Changes to an antibody Fv against a site-specific integrase from Gammaproteobacteria

Target sequence: MASMFLNFVREFMTTRRYARRTIDTYEHWIRFYILYHGKKHPSQMAEPEVEAFLSYLSNQRNVAVKTQATALNALALFIPAYYSAPVILGNALS

Starting heavy and light chains, each numbered sequentially: VH: QVQLKQSGPGLVQPGGSLSITCTVSGFILEDSAIHWVRQSPGKGLEWLGVIYINEKNSYNTPFTSRLSINKDNSKSQVFFKMNSLQSNDTAIYYCARDSFSDDFTMNYWGQGTLVTVSA VL: DIQMTQSPVILSVSPGERVSFSCRASQSIYEDLHWYQQRTNGSPRLLIKYVSTLESGIPSRFSGSGSGTDFTLSINSVESEDIADYYCQQDLSTPYTFGAGTKLELK

Structure prediction before any mutation:
Amino acid sequence: MASMFLNFVREFMTTRRYARRTIDTYEHWIRFYILYHGKKHPSQMAEPEVEAFLSYLSNQRNVAVKTQATALNALALFIPAYYSAPVILGNALS
Amino acid sequence: QVQLKQSGPGLVQPGGSLSITCTVSGFILEDSAIHWVRQSPGKGLEWLGVIYINEKNSYNTPFTSRLSINKDNSKSQVFFKMNSLQSNDTAIYYCARDSFSDDFTMNYWGQGTLVTVSA
Amino acid sequence: DIQMTQSPVILSVSPGERVSFSCRASQSIYEDLHWYQQRTNGSPRLLIKYVSTLESGIPSRFSGSGSGTDFTLSINSVESEDIADYYCQQDLSTPYTFGAGTKLELK
């Protein structure tokens, strides 16, 4: 299931002419998010899973705020509830 | 170069406990999930469980009550513990790496640990 | 749990022959099917991931095909180093499960 989802993401972004570096970057964060949650299918994950992952990046991995915003942007492409929540991202990162 | 090195063979009495340490090198443990698989003549290859990046576990149902997998990212070590062993638990036990950068597959395996439960 | 059934139990072939290994899943596993090789006294070695993608370092004589419930591993021209047991494995859902294996031996 995860492999089919990632193939869909890559094809979706390619068809919309995203730069290859952007596709690779988004795929990196989506893969990390999926493995962080035990390879749970993305369709079974929502806001709580995104918040837990972003808090992990902030608190355990010391990921820069700009990089965490990139991770959120990647996830928001396929989890639309978070695509307009930069304030929530800031609180989860602190 | 990626390596998973397992602690040496064990002899366990019936009802006893098994502890195996999987020490990893050539990659960052925190970036990976570590699976445990055993192999016996009676049941072949049998997936036992996994510890994920978030340190949560998933265990195969028959082992849920007696299996514990933990890790120490700073020591690059994963700890496998199983209790209440019986003769049908005699097997070779493996740890295996699963990384998000390697397409979510068990692509690197330890050398195996032979565990014998004496009757 | 998803059961993986491999056939035959043993394949005996001469060097240079084409050989195929069969794997069937008890329900659709889409493309979440992987093949492993295990030589005597060795650990399992990932050969093919996601049905048809060769793992790095695996010779091109190995190939995989299939979808859904029926999958095939093929060796176009068997070499003596290919003497081993071959296992299929699904990771669609936990518990991950393996087939019982097919032993490849040379005549």
């Amino acid at each position: 299931m995860a492999s089919m989802f990632l193939n869909f993401v890559r094809e979706f972004m390619t068809t919309r002419r995203y730069a290859r570096r952007t596709i690779d970057t988004y795929e990196h964060w989506i893969r990390f998010y999926i493995l962080y949650h035990g390879k749970k299918h993305p369709s079974q994950m929502a806001e709580p899973e995104v918040e837990a992952f972003l808090s992990y990046l902030s608190n355990q991995r010391n990921v820069a705020v700009k990089t965490q915003a990139t991770a959120l942007n990647a996830l928001a492409l396929f989890i639309p509830a978070y695509y307009s929540a930069p304030v929530i991202l800031g609180n989860a990162l602190s | 170069q990626v390596q998973l090195k397992q602690s040496g063979p064990g002899l366990v009495q019936p009802g006893g406990s098994l502890s195996i340490t999987c020490t990893v090198s050539g990659f960052i443990l925190e970036d990976s999930a570590i699976h445990w698989v055993r192999q016996s003549p009676g049941k072949g290859l049998e997936w036992l469980g996994v510890i994920y990046i978030n340190e949560k576990n998933s265990y195969n149902t028959p082992f849920t009550s007696r299996l514990s997998i933990n890790k120490d990212n700073s020591k690059s070590q994963v700890f496998f513990k199983m209790n209440s062993l019986q003769s049908n638990d005699t097997a070779i036990y493996y740890c295996a790496r699963d990384s998000f950068s390697d397409d979510f597959t068990m692509n690197y395996w330890g050398q195996g640990t032979l565990v014998t439960v004496s009757a | 749990d998803i059961q993986m059934t491999q056939s035959p139990v043993i394949l005996s072939v001469s060097p240079g022959e084409r050989v195929s290994f069969s794997c069937r899943a008890s329900q659709s596993i889409y493309e979440d099917l992987h093949w492993y090789q295990q030589r005597t006294n060795g650990s399992p070695r990932l050969l093919i991931k996601y049905v048809s993608t060769l793992e790095s370092g695996i010779p091109s004589r190995f190939s995989g095909s299939g979808s859904g419930t029926d999958f095939t591993l093929s060796i176009n021209s068997v070499e003596s180093e290919d003497i081993a047991d071959y296992y299929c494995q699904q990771d669609l859902s936990t518990p991950y499960t393996f087939g019982a294996g097919t032993k490849l031996e040379l005549k």

All structures and binding outcomes here came from computation, not from measurement.

1. The first mutant changed light-chain Y to R at position 96, in CDR-L3, where the tyrosine hydrogen-bonded to target K39. Once the arginine was introduced, the Fv was predicted to bind neither more tightly nor more weakly, and the starting design stayed in place. The hydrogen bond was gone and a positive charge now sat near the lysine. That should be unfavorable, so the contacts did not readily explain the tolerance.

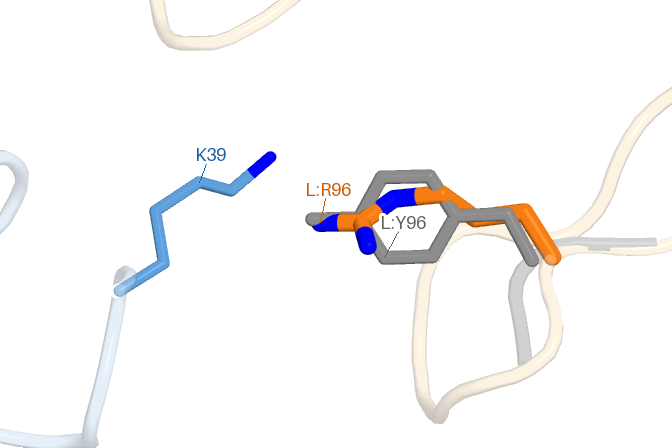
Light-chain Y to R at position 96 beside target K39, with the old side chain gray, the new one orange and the target's residues blue. Throughout, dashed lines are the polar contacts of just the one model drawn; some don't hold up in repeat predictions, and the text doesn't count them.

2. Heavy-chain N54, in CDR-H2, lay against target Y36 and hydrogen-bonded to its backbone. Relative to the best design so far, N to L at position 54 weakened the predicted association, and it was dropped. The mutant could not be placed reliably on the target. Leucine is close to asparagine in size but has no polar group, so the missing hydrogen bond was a plausible cause.

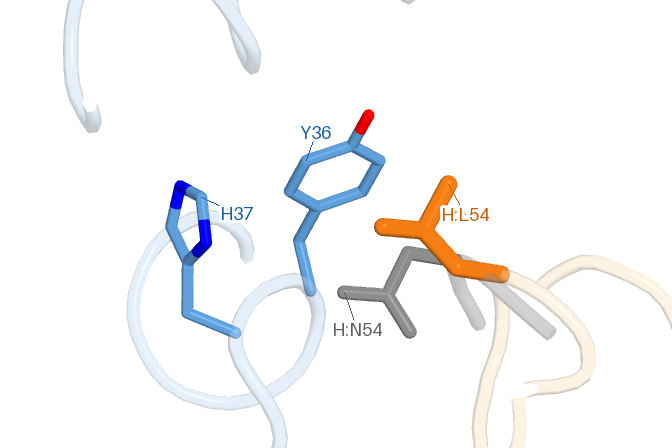
Heavy-chain N to L at position 54, with target Y36 and H37.

3. Next came light-chain D to G at position 91, a CDR-L3 residue that only grazed target K39. The prediction made this a likely setback, and the aspartate stayed. With the binding geometry uncertain, I could only infer a reason: an acid can attract a lysine without close contact, and glycine may also have loosened the loop.

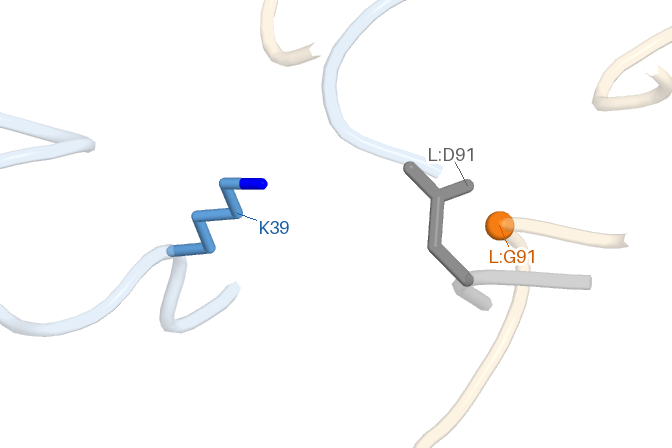
Light-chain D to G at position 91, near target K39.

4. In CDR-L1, light-chain D32 hydrogen-bonded to target S3 and the backbone of M1. The mutant with D to Y at position 32 had lower predicted affinity than the best design so far and was set aside. No trustworthy model of the complex emerged. The ring may simply have been too bulky for the space beside the target's N-terminus.

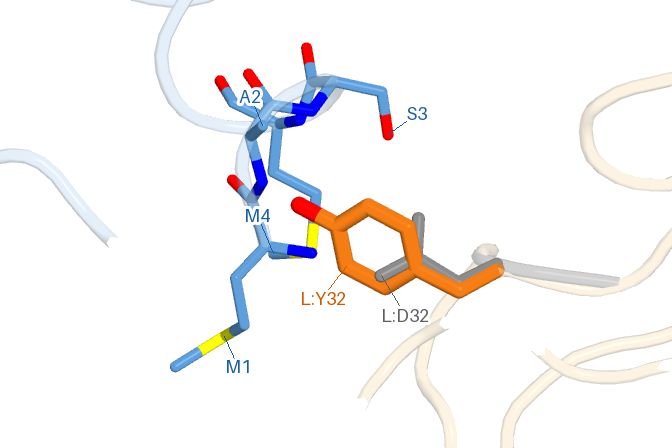
Light-chain D to Y at position 32, laid onto the earlier design's pose, with target M1, A2, S3 and M4.

5. The run returned to the asparagine bonded to the backbone of target Y36, with heavy-chain N to Y at position 54. Computed binding deteriorated, and the asparagine was retained. Again the placement was unreliable. With both an aliphatic and an aromatic replacement faring worse, the site seemed to need a compact polar group able to meet that backbone.

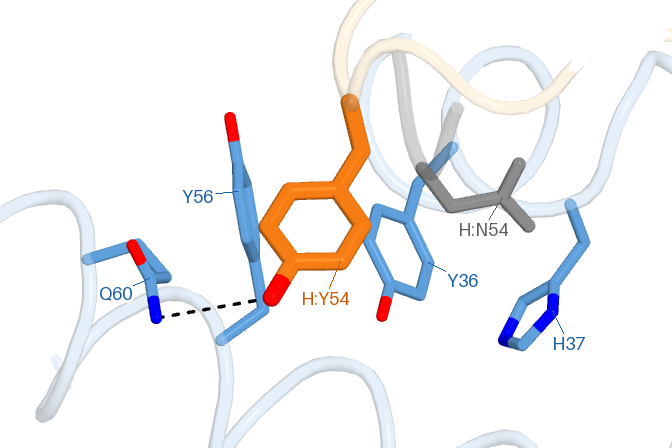
Heavy-chain N to Y at position 54, with target Y36, H37, Y56 and Q60.

6. Heavy-chain Y52, also in CDR-H2, rested against target G38. With Y to W at position 52, the complex was expected to be far more stable, and this became the best design so far. The indole kept G38 and reached target L35 and K39 as well. Glycine leaves the backbone exposed, and a broad, flat ring probably covered it and the neighboring side chains more fully. The gain came despite heavy-chain F104 losing contact with L35 and light-chain Y96 losing its hydrogen bond to K39.

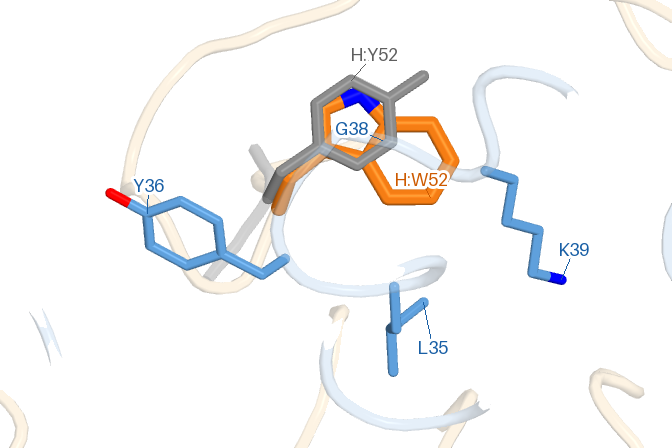
Heavy-chain Y to W at position 52, with target L35, Y36, G38 and K39.

7. Heavy-chain S99, in CDR-H3, made only glancing contact with target L35. Once S to T at position 99 was introduced, the Fv became a tighter binder in the prediction, and the change was carried forward alongside W52. The threonine itself still only brushed L35, while heavy-chain F104 regained that leucine and heavy-chain A33 lost it. The direct contact explained little; perhaps the branched side chain steadied the loop.

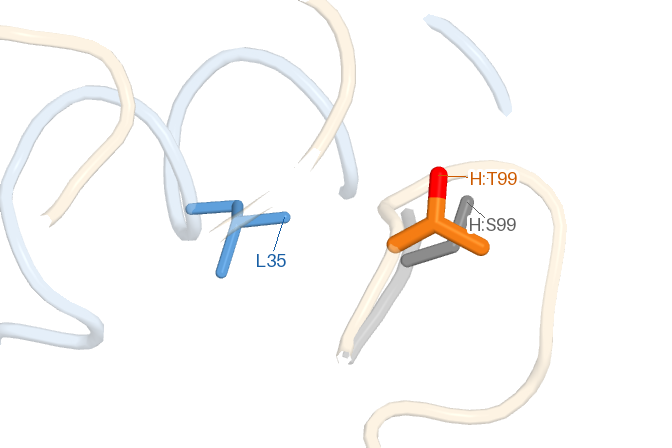
Heavy-chain S to T at position 99, beside target L35.

8. Light-chain Y30, in CDR-L1, leaned on target M4. Relative to the best design so far, Y to H at position 30 did not appreciably alter the modelled association, so it was not adopted. Histidine lay against M4 too, and heavy-chain A33 recovered its contact with target L35. The smaller ring apparently served just as well.

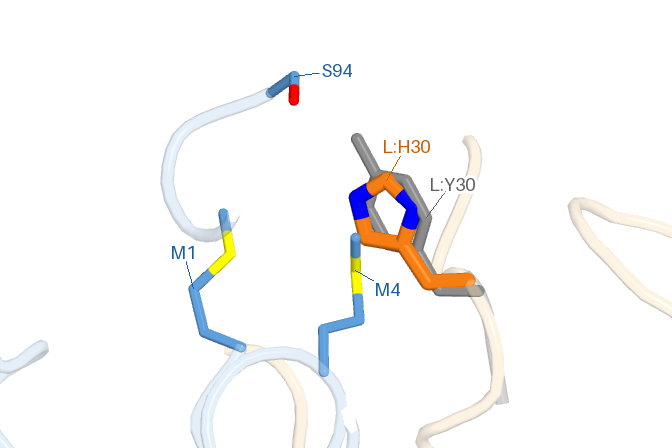
Light-chain Y to H at position 30, with target M1, M4 and S94.

9. Heavy-chain D98, in CDR-H3, formed a salt bridge with target K39. Changing D to E at position 98 was likely an improvement by the computation, and it joined W52 and T99 in the best design so far. Glutamate kept the bridge and also nestled against target L35 and K39. Meanwhile light-chain D91 gained a salt bridge to K39, light-chain Y96 recovered its hydrogen bond to it, and heavy-chain A33 touched L35 again. The extra methylene probably added nonpolar contact while letting the lysine settle among its partners.

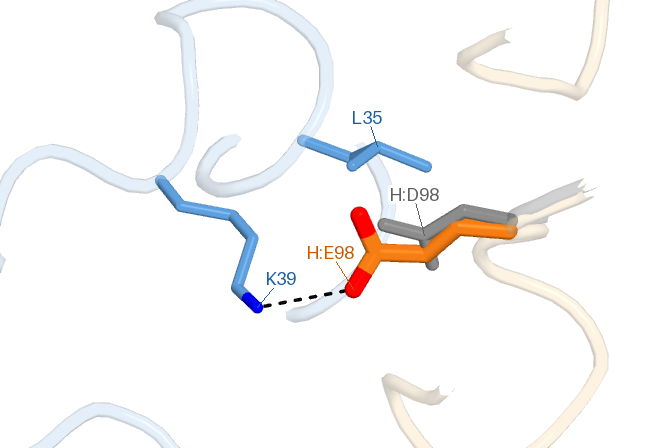
Heavy-chain D to E at position 98, with target L35 and K39.

10. Light-chain Y96 was now hydrogen-bonded to target K39 again. The mutant with Y to W at position 96 had similar predicted affinity, and the tyrosine was kept. Tryptophan lost the bond and scarcely reached the lysine. Together with the arginine result, this suggested that the bond contributed little, perhaps because nearby acids already satisfied K39.

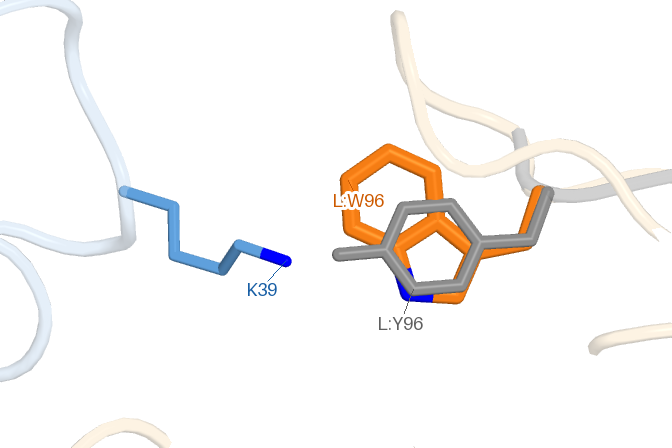
Light-chain Y to W at position 96, beside target K39.

11. The next change was light-chain Y to A at position 30, whose ring in the best design so far touched target M1 and M4. Computed binding persisted essentially unchanged, and the change was not taken up. Alanine made no lasting contact with the target, and light-chain D32 lost its hydrogen bond to target S3. Since tyrosine, histidine and alanine all served, covering these methionines appeared to matter little.

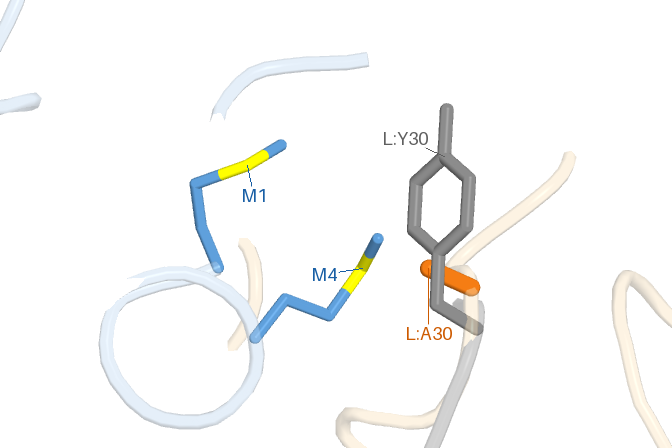
Light-chain Y to A at position 30, with target M1 and M4.

12. Heavy-chain F104, in CDR-H3, sat among target A2, L6, R31, I34, L35 and K39. With F to L at position 104, the complex was expected to be about as stable as before, so the phenylalanine remained. Leucine held only R31, I34 and L35. Heavy-chain F100 lost L35, and light-chain D32 gained a hydrogen bond to the backbone of target S3. A hydrophobe against the R31 to L35 stretch of helix seemed sufficient, aromatic or not.

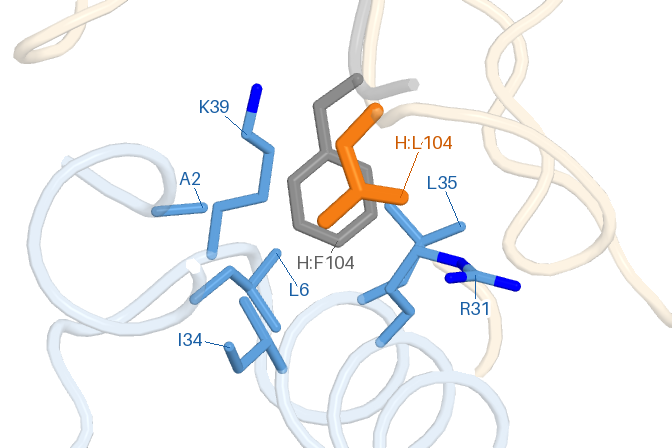
Heavy-chain F to L at position 104, with target A2, L6, R31, I34, L35 and K39.

13. In CDR-H1, heavy-chain E30 lay along target R61, forming a salt bridge and a hydrogen bond involving backbone. Once E to A at position 30 was introduced, predicted binding was no tighter and no weaker, and the glutamate stayed. Only the backbone bond survived. The bridge may have been dispensable because neighboring heavy-chain D31 also paired with R61.

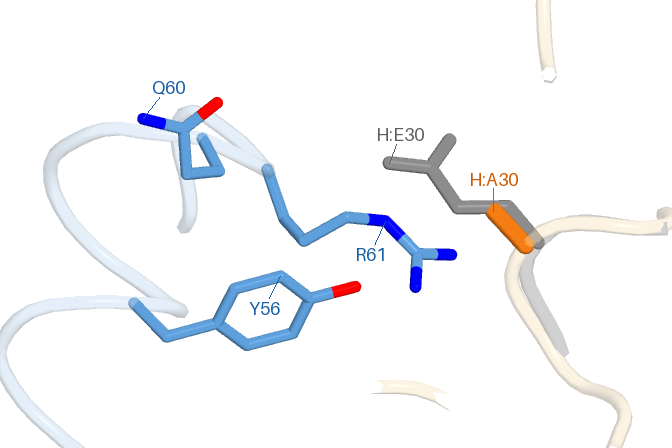
Heavy-chain E to A at position 30, with target Y56, Q60 and R61.

14. Light-chain D to G at position 32 removed the side chain that hydrogen-bonded to target S3 and the backbone of M1. Relative to the best design so far, it left the predicted association much as it was, and it was not kept. Glycine had no persistent contact with the target. The bonds therefore looked expendable, which supported bulk as the trouble with tyrosine here.

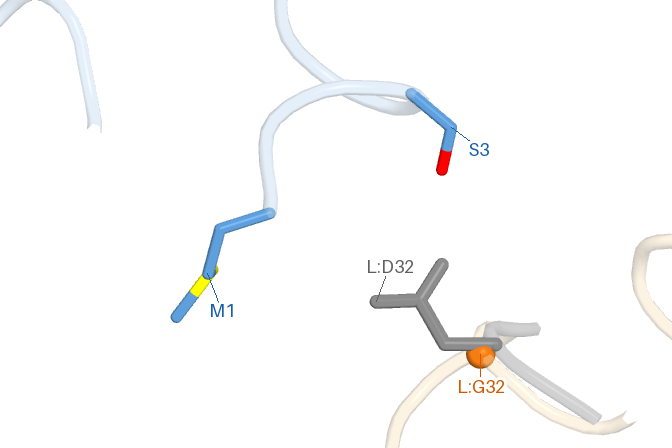
Light-chain D to G at position 32, with target M1 and S3.

15. Heavy-chain W52 spanned target L35, G38 and K39. Changing W to V at position 52 was, by prediction, a large setback, and the tryptophan was retained. Valine touched only G38, and heavy-chain A33 lost L35 too. Tyrosine had likewise reached only G38, so tryptophan's advantage over both probably lay in covering the whole patch.

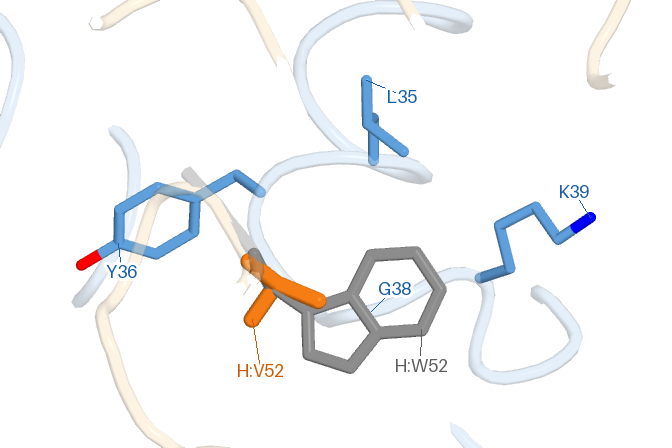
Heavy-chain W to V at position 52, with target L35, Y36, G38 and K39.

The best design overall carried heavy-chain Y to W at position 52, D to E at position 98 and S to T at position 99. It was predicted to bind far better than the start, with a confidently modelled interface.

Final sequences: VH: QVQLKQSGPGLVQPGGSLSITCTVSGFILEDSAIHWVRQSPGKGLEWLGVIWINEKNSYNTPFTSRLSINKDNSKSQVFFKMNSLQSNDTAIYYCARETFSDDFTMNYWGQGTLVTVSA VL: DIQMTQSPVILSVSPGERVSFSCRASQSIYEDLHWYQQRTNGSPRLLIKYVSTLESGIPSRFSGSGSGTDFTLSINSVESEDIADYYCQQDLSTPYTFGAGTKLELK

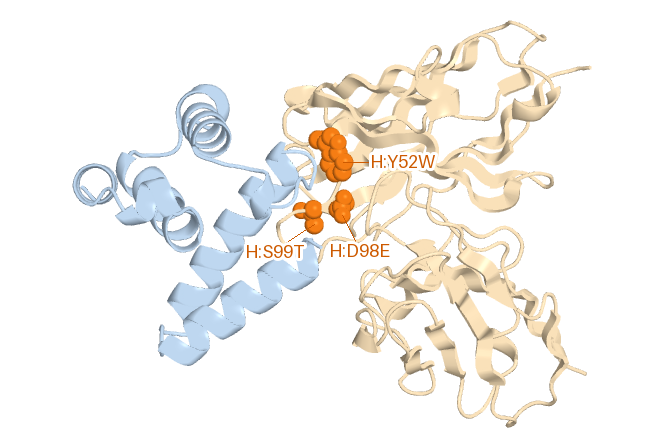
The whole final complex, with the target pale blue, the binder pale orange and the side chains that differ from the start as orange spheres.

Taken together, the predictions favored a binder centered on target L35, G38 and K39. They favored a broad aromatic, tryptophan, at heavy-chain 52, a long acid at heavy-chain 98, threonine over serine at heavy-chain 99, and aspartate over glycine at light-chain 91. At heavy-chain 54 they favored asparagine, a small polar partner for the backbone of target Y36. Phenylalanine and leucine both suited heavy-chain 104. Heavy-chain I53 and F100 supplied further hydrophobic contact around target F32 and L35, but were never varied. Heavy-chain 30 and light-chain 30 and 96 tolerated the changes tried. The things to avoid were a small side chain at heavy-chain 52, leucine or tyrosine at heavy-chain 54, glycine at light-chain 91, and a bulky ring at light-chain 32.